A binder at this site must reconcile two kinds of chemistry. The target, a bacterial (S)-ureidoglycine aminohydrolase cupin domain-containing protein, sets tryptophans and aliphatic side chains among charged groups on its strands, beside a proline-rich stretch of loop and helix. Covering the nonpolar surface is favorable, but polar groups that lose their water need new partners.

The target sequence is: MSRSVFEAVRLDDVVLQPSPIDPGWIIEGAPVARSGRWSCSPDSTTSMWVWDCTAGRFNWYFDCDETIHVIEGEVIVSSDGDAPRTLRAGDAALFYAGSRTEWHVPKYVRKHAILRPHIAGPALFVHKAFRKLASALR

The starting binder, a nanobody, is: QWQLVESGGGLVQAGGSLRLSCTASGFTLSSYNNGWYRQTAGNEREWVAFIRRSGTIYYADSVKGRFTISRDNAKNTVYLQMNSLKPEDTAVYYCAAFIRNGYFVSWGQGTPVTVSS

Computed backbone of the complex, before any changes:
Amino acid sequence: MSRSVFEAVRLDDVVLQPSPIDPGWIIEGAPVARSGRWSCSPDSTTSMWVWDCTAGRFNWYFDCDETIHVIEGEVIVSSDGDAPRTLRAGDAALFYAGSRTEWHVPKYVRKHAILRPHIAGPALFVHKAFRKLASALR
Amino acid sequence: QWQLVESGGGLVQAGGSLRLSCTASGFTLSSYNNGWYRQTAGNEREWVAFIRRSGTIYYADSVKGRFTISRDNAKNTVYLQMNSLKPEDTAVYYCAAFIRNGYFVSWGQGTPVTVSS
């Protein structure tokens, strides 16, 4: 049997399991978070998730680049030096690795998320060099 | 199939010790952060201890000095040594693998621990 060339899922069908928020991140309330991974890239560098959360206020520290797409509900996100931004169903956001944010979920939010680890500079340099060489040899 | 299987739970007298084990199949445990959580009826799961991919270890204040987490990469297993057990440690203990706080890739089925006075 040949290997499939793509994966697809209804995001509403992704099974969610408990994904407790670090108690030290919680500012207010008792938010209950869940997540489910529906796929990852073959090299395990990128993973795709559905995440949801009930009402609460908490810190969220990003150690990788994270792209989100809000599916349902809303969340208010803020960080030092920026005005708070409300993200609602249909909105997308990119959170850079190393950022520190505060999240306020008024009632409920559900999002699709894509997590990508930061590629170290030496590895990125080598990758670009190989692509340049391959292009030159064509 | 990715699985985590806990063992080592049971009934023990206060002041006693238990060692919980959690073995992964279908994936390499050390490629993820690994942790132990516990849950009593009607409550959310409470973190107990975790070990990052880097080997950095963290404990909840309620268990510091009594519990020790360790990982044996050759056996694809994470352990929780629980000493000086108290009745308040009574719970179902779950192991987990996670990418980071809030993103969990696998949970075990849970192993009950009862500490009698």

Residues are numbered sequentially along each chain, without an antibody numbering scheme. Every structure, ranking and statement about binding here is a computed prediction rather than a measurement. Each candidate is made from the running best, initially the starting nanobody, and its swaps are kept only if it ranks higher.

Gly102Asp, in the binder's CDR3 loop, ranks lower than the start. The glycine grazes target Ser19, Pro20, Ser35, Trp51 and Trp60, whereas the aspartate candidate cannot be placed reliably. A carboxylate may be costly to bury beside these rings.

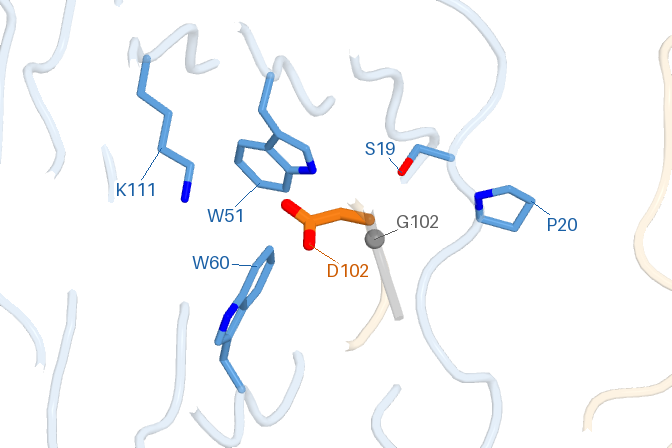
Gly102Asp is shown with target Ser19, Pro20, Trp51 and Trp60, the old residue in gray, the new in orange and the target's in blue. The close-ups each come from a single predicted structure, whose polar contacts are dashed; the text goes by what most predictions agree on, which may be fewer bonds.

Tyr103Ile, at the next position, also ranks lower. The tyrosine lies against target Trp49, Trp51, Trp60, Glu66, Ala113 and Leu115 and hydrogen-bonds to Glu66 and Lys111. Isoleucine yields no dependable pose, plausibly because it offers this pocket neither a ring nor a polar tip.

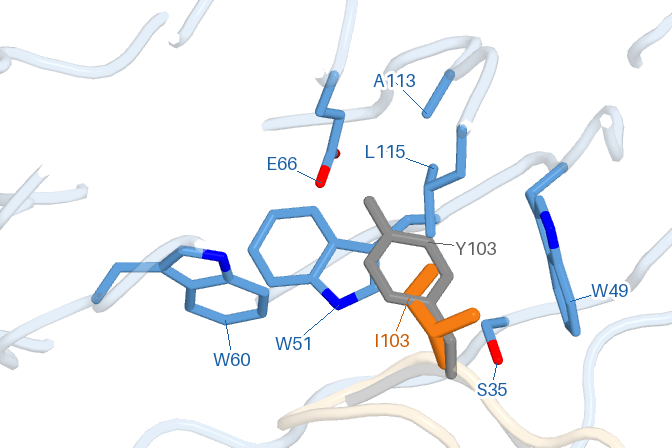
Tyr103Ile appears among target Trp49, Trp51, Trp60 and Glu66.

With Tyr58Leu/Gly102Gln, the candidate ranks higher and becomes the running best. Binder position 58, in CDR2, has no persistent contact before or after, while the glutamine reaches target Asp22 and Trp25. Binder Ile99 leaves target Trp49, and binder Trp107 leaves target Gln17. The glutamine's packing could explain the gain, but neither swap can be credited alone.

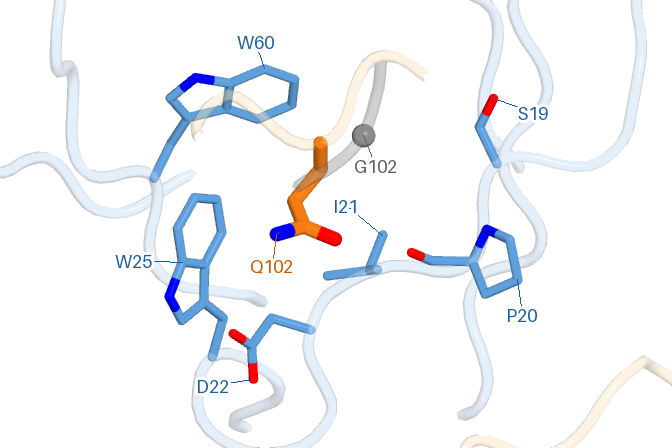
Gly102Gln is drawn with target Ile21, Asp22, Trp25 and Trp60.

The CDR2 swap Arg52Ser ranks lower. Arginine forms a salt bridge with target Asp22, whereas the short, neutral serine holds no contact, suggesting that the charge pair matters.

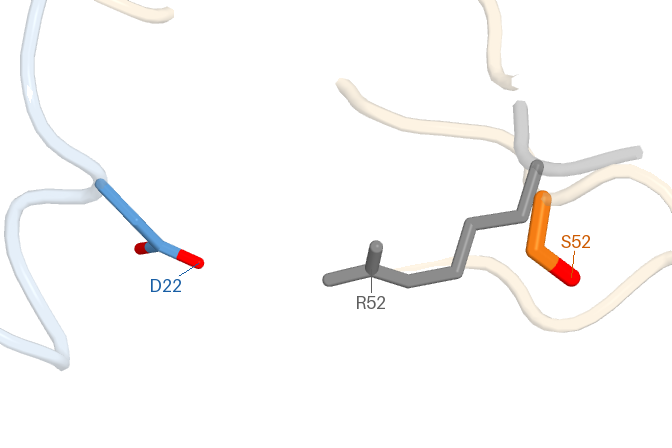
Arg52Ser is shown beside target Asp22.

Arg100Gly/Gln102Gly ranks about level, so the running best stands. Binder Arg100 gives up its packing and salt bridge with target Asp63, and Gln102 its packing on target Asp22 and Trp25, leaving only glancing contacts from the glycines. The contacts do not explain why these losses are tolerated.

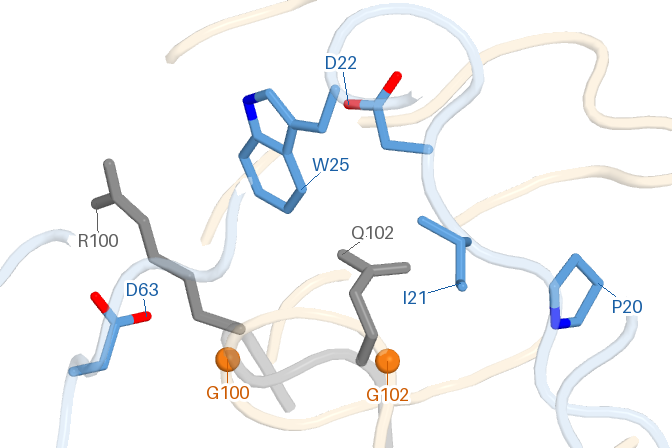
Arg100Gly/Gln102Gly appears with target Asp22, Trp25 and Asp63.

Tyr103His ranks far lower. The tyrosine's pocket contacts, which now include target Ser35, give way to a complex with no reliable pose. Histidine is aromatic and polar, but may be too short to fill the pocket and reach target Glu66 and Lys111.

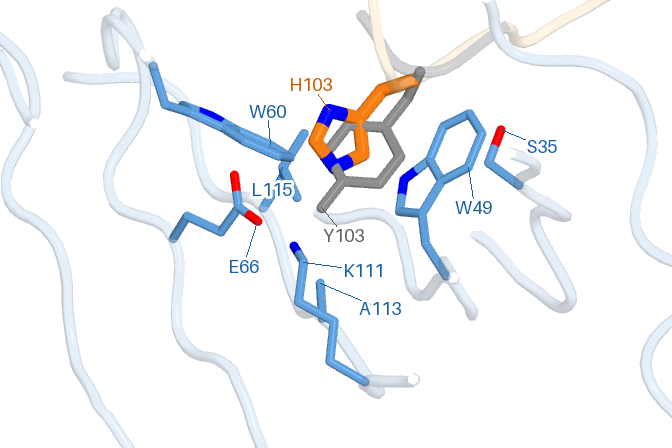
Tyr103His is drawn with target Trp49, Trp60, Glu66 and Lys111.

The candidate bearing Tyr103Phe ranks lower. Its ring still rests on target Trp49, Glu66, Ala113 and Leu115, but loses Ser35, Trp51, Trp60 and the hydrogen bonds to Glu66 and Lys111. Binder Gln102 trades packing on target Trp25 for a backbone hydrogen bond to Ser19. Since only a hydroxyl is removed, that group appears to help seat the ring as well as satisfy the charges.

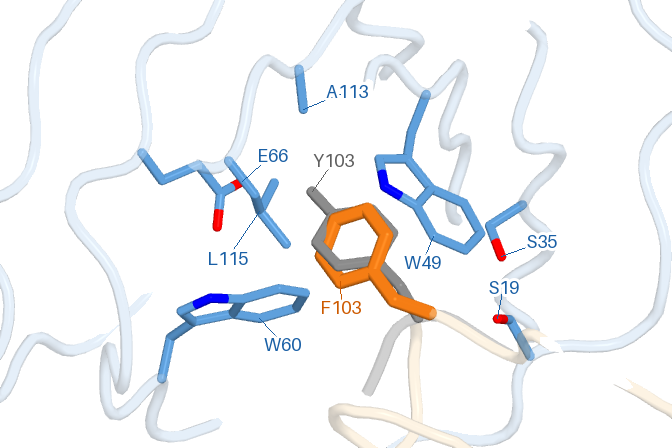
Tyr103Phe is shown with target Trp49, Glu66, Ala113 and Leu115.

Tyr103Ile, made this time on the current running best, ranks far lower. Again the tyrosine's packing and hydrogen bonds give way to an uncertain placement, so nonpolar bulk alone seems insufficient.

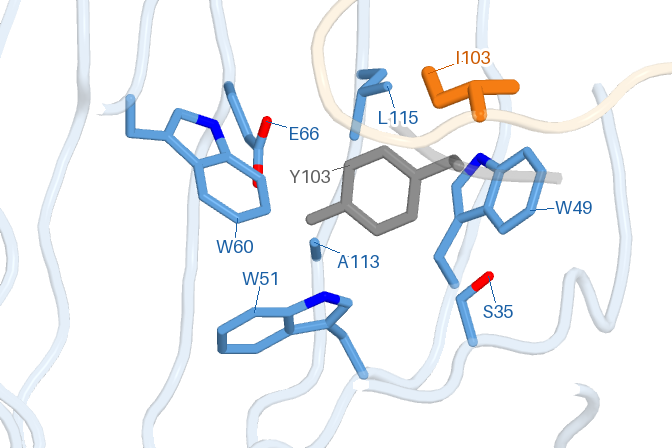
Target Ser35, Trp49, Trp51 and Trp60 are drawn around Tyr103Ile.

Asn101Arg, in CDR3, ranks lower. The asparagine touches target Phe62 and hydrogen-bonds to Glu66 and the Asp63 backbone. Arginine instead lies on target Asp22 and Trp25, forming a salt bridge with Asp22 as binder Arg52 loses its own. Although binder Arg100 gains contact with target Cys64, the swap seems to sacrifice hydrogen bonds merely to exchange one charge pair for another.

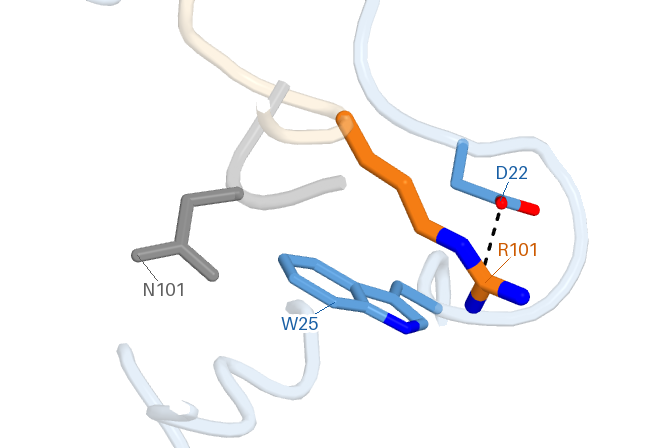
Asn101Arg appears with target Asp22 and Trp25, the old binder laid onto the new pose.

Asn101Phe likewise ranks lower. The ring meets only target Asp22, and binder Arg45 loses contact with target Pro18. Giving up the asparagine's hydrogen bonds for a nonpolar group beside an acid is probably a poor trade.

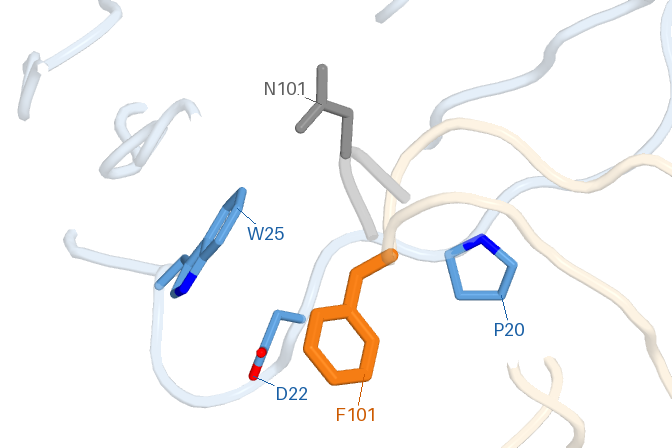
Asn101Phe is shown with target Pro20, Asp22 and Trp25, the old binder superimposed on the new pose.

Phe98Leu, in CDR3, ranks higher and is carried forward. Phenylalanine has no lasting target contact, and leucine only brushes target Pro20. Elsewhere, binder Gln102 and Tyr103 gain backbone hydrogen bonds to target Ser19, and binder Arg100 moves its packing from target Asp63 to Leu115. Binder Arg45 and Phe104 release target Pro18 and Ser19, respectively. The benefit is probably indirect, with the smaller side chain letting the loop settle differently.

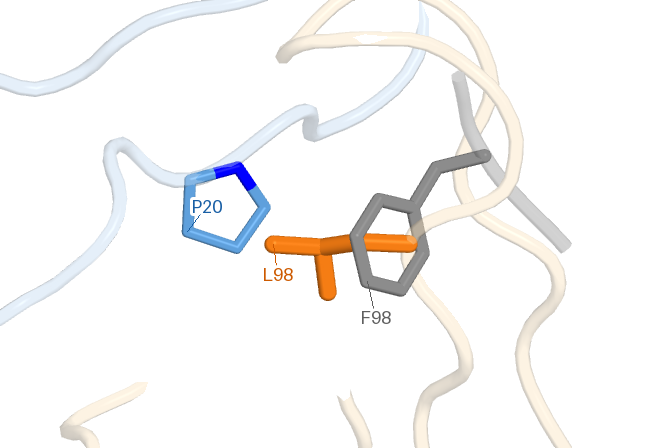
Phe98Leu is drawn beside target Pro20.

With Arg52Asn, the design ranks far lower. The salt bridge to target Asp22 disappears, along with binder Phe50's packing on target Asp22 and Pro23. Binder Arg45, Arg100 and Phe104 revert to their earlier packing. As with serine, a shorter, neutral residue seems unable to secure this edge of the interface.

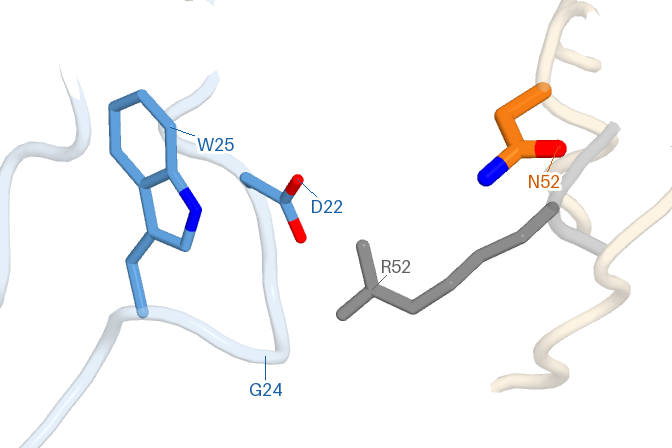
Arg52Asn appears with target Asp22, Gly24 and Trp25.

The CDR3 swap Phe104Val ranks lower. Phenylalanine rests on target Trp49, whereas valine packs against Ser19 and makes a backbone hydrogen bond to it. Binder Ile99 and Val105 pick up target Trp49, but binder Tyr103 loses its backbone bonds to target Ser19 and Ser35 and its contact with Ala113. Disturbing the tyrosine may outweigh the gains.

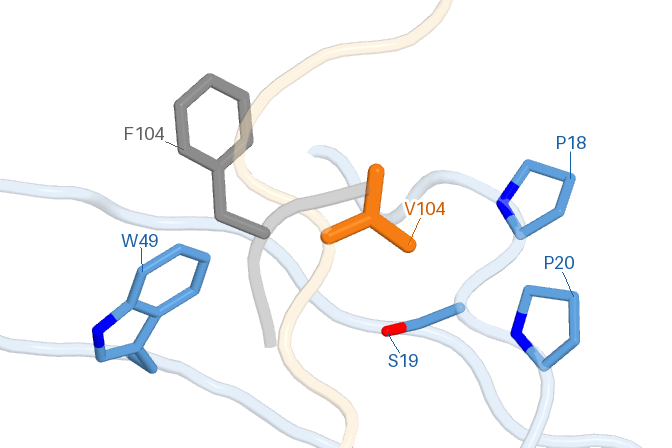
Phe104Val is shown with target Pro18, Ser19, Pro20 and Trp49.

Phe50His/Asn101Tyr ranks lower. Histidine, in CDR2, loses the phenylalanine's packing on target Asp22 and Pro23, while tyrosine reaches target Trp25 from a position that by now lacks a stable contact. The pose shifts, breaking binder Arg52's salt bridge and binder Tyr103's backbone bond to target Ser19. Either swap, or both, could be responsible.

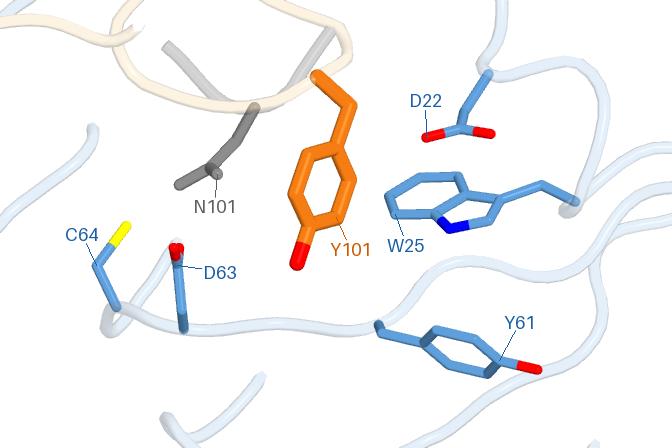
Asn101Tyr is drawn with target Asp22, Trp25, Tyr61 and Asp63.

Tyr103Thr gives a candidate that ranks lower. Threonine keeps the backbone hydrogen bonds to target Ser19 and Ser35 but none of the pocket contacts, and binder Gln102 comes away from target Ile21 and Trp60. Backbone pairing apparently cannot substitute for filling the pocket.

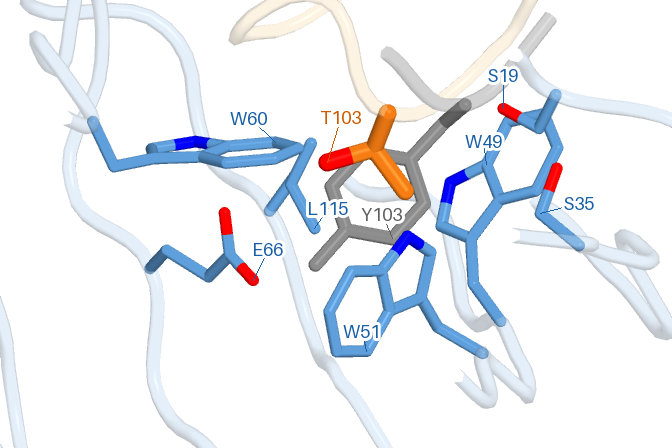
Tyr103Thr appears with target Ser19, Ser35, Trp49 and Trp60.

Tyr103Trp ranks lower too. The larger ring contacts target Ser35, Trp49, Trp51, Trp60 and Leu115 but makes none of the tyrosine's hydrogen bonds. The binder moves, and its Phe50 and Arg52 lose their hold on target Asp22. The pocket seems to admit an indole only at the expense of the surrounding fit.

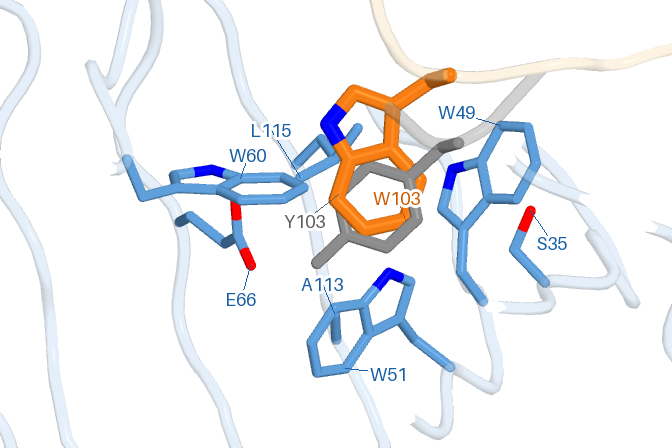
Tyr103Trp is shown among target Trp49, Trp51, Trp60 and Leu115.

Phe104Asp ranks higher and joins the running best. Aspartate lies against target Trp49 just as phenylalanine does, so the contacts leave the gain unexplained. Unlike valine, it spares the contacts of binder Tyr103.

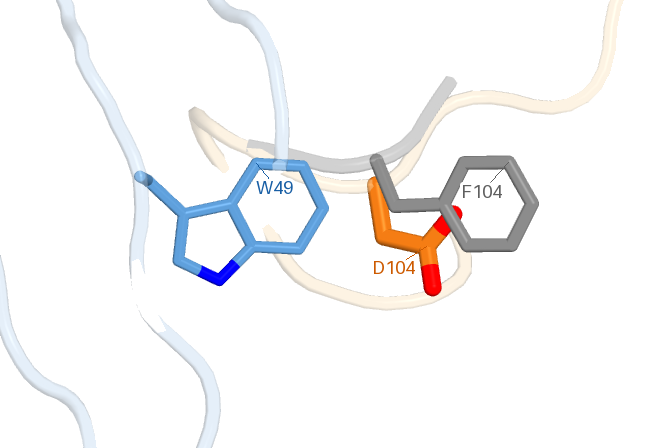
Phe104Asp is drawn beside target Trp49.

The best design overall carries Tyr58Leu/Phe98Leu/Gly102Gln/Phe104Asp. It ranks far higher than the start, and its interface is predicted with moderate confidence.

Its sequence is: QWQLVESGGGLVQAGGSLRLSCTASGFTLSSYNNGWYRQTAGNEREWVAFIRRSGTILYADSVKGRFTISRDNAKNTVYLQMNSLKPEDTAVYYCAALIRNQYDVSWGQGTPVTVSS

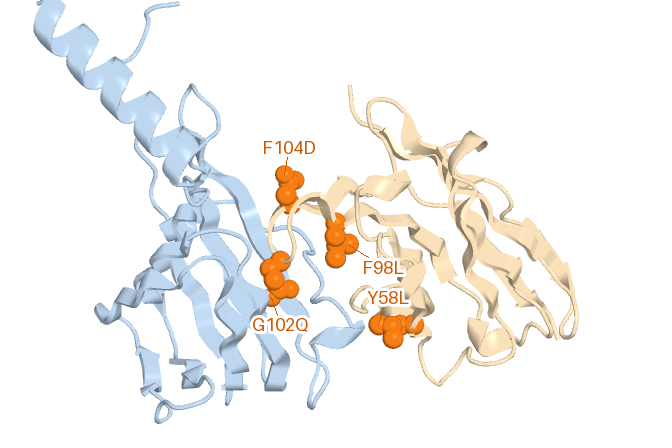
The final complex shows the target in pale blue and the binder in pale orange, with side chains that differ from the start as orange spheres.

The predictions favor a binder built around Tyr103, whose ring fits among the target's tryptophans while its hydroxyl serves target Glu66 and Lys111. Phenylalanine, tryptophan, histidine, isoleucine and threonine all rank lower there. They also favor a long, positive side chain at binder position 52, where arginine pairs with target Asp22 alongside the packing of binder Phe50. The backbone of binder residues 102 and 103 bonds to target Ser19, and binder Tyr37, Trp47, Leu58 and Trp107 cover the target's prolines, although no swap isolates their contributions.

Around these anchors, the favored binder residues are leucine over phenylalanine at 98, asparagine over arginine or phenylalanine at 101, and aspartate over phenylalanine or valine at 104. Glutamine fits at 102 without being shown to be necessary. The predictions disfavor an aspartate at 102, a short neutral residue at 52, and swaps that loosen the tyrosine's hold on its pocket.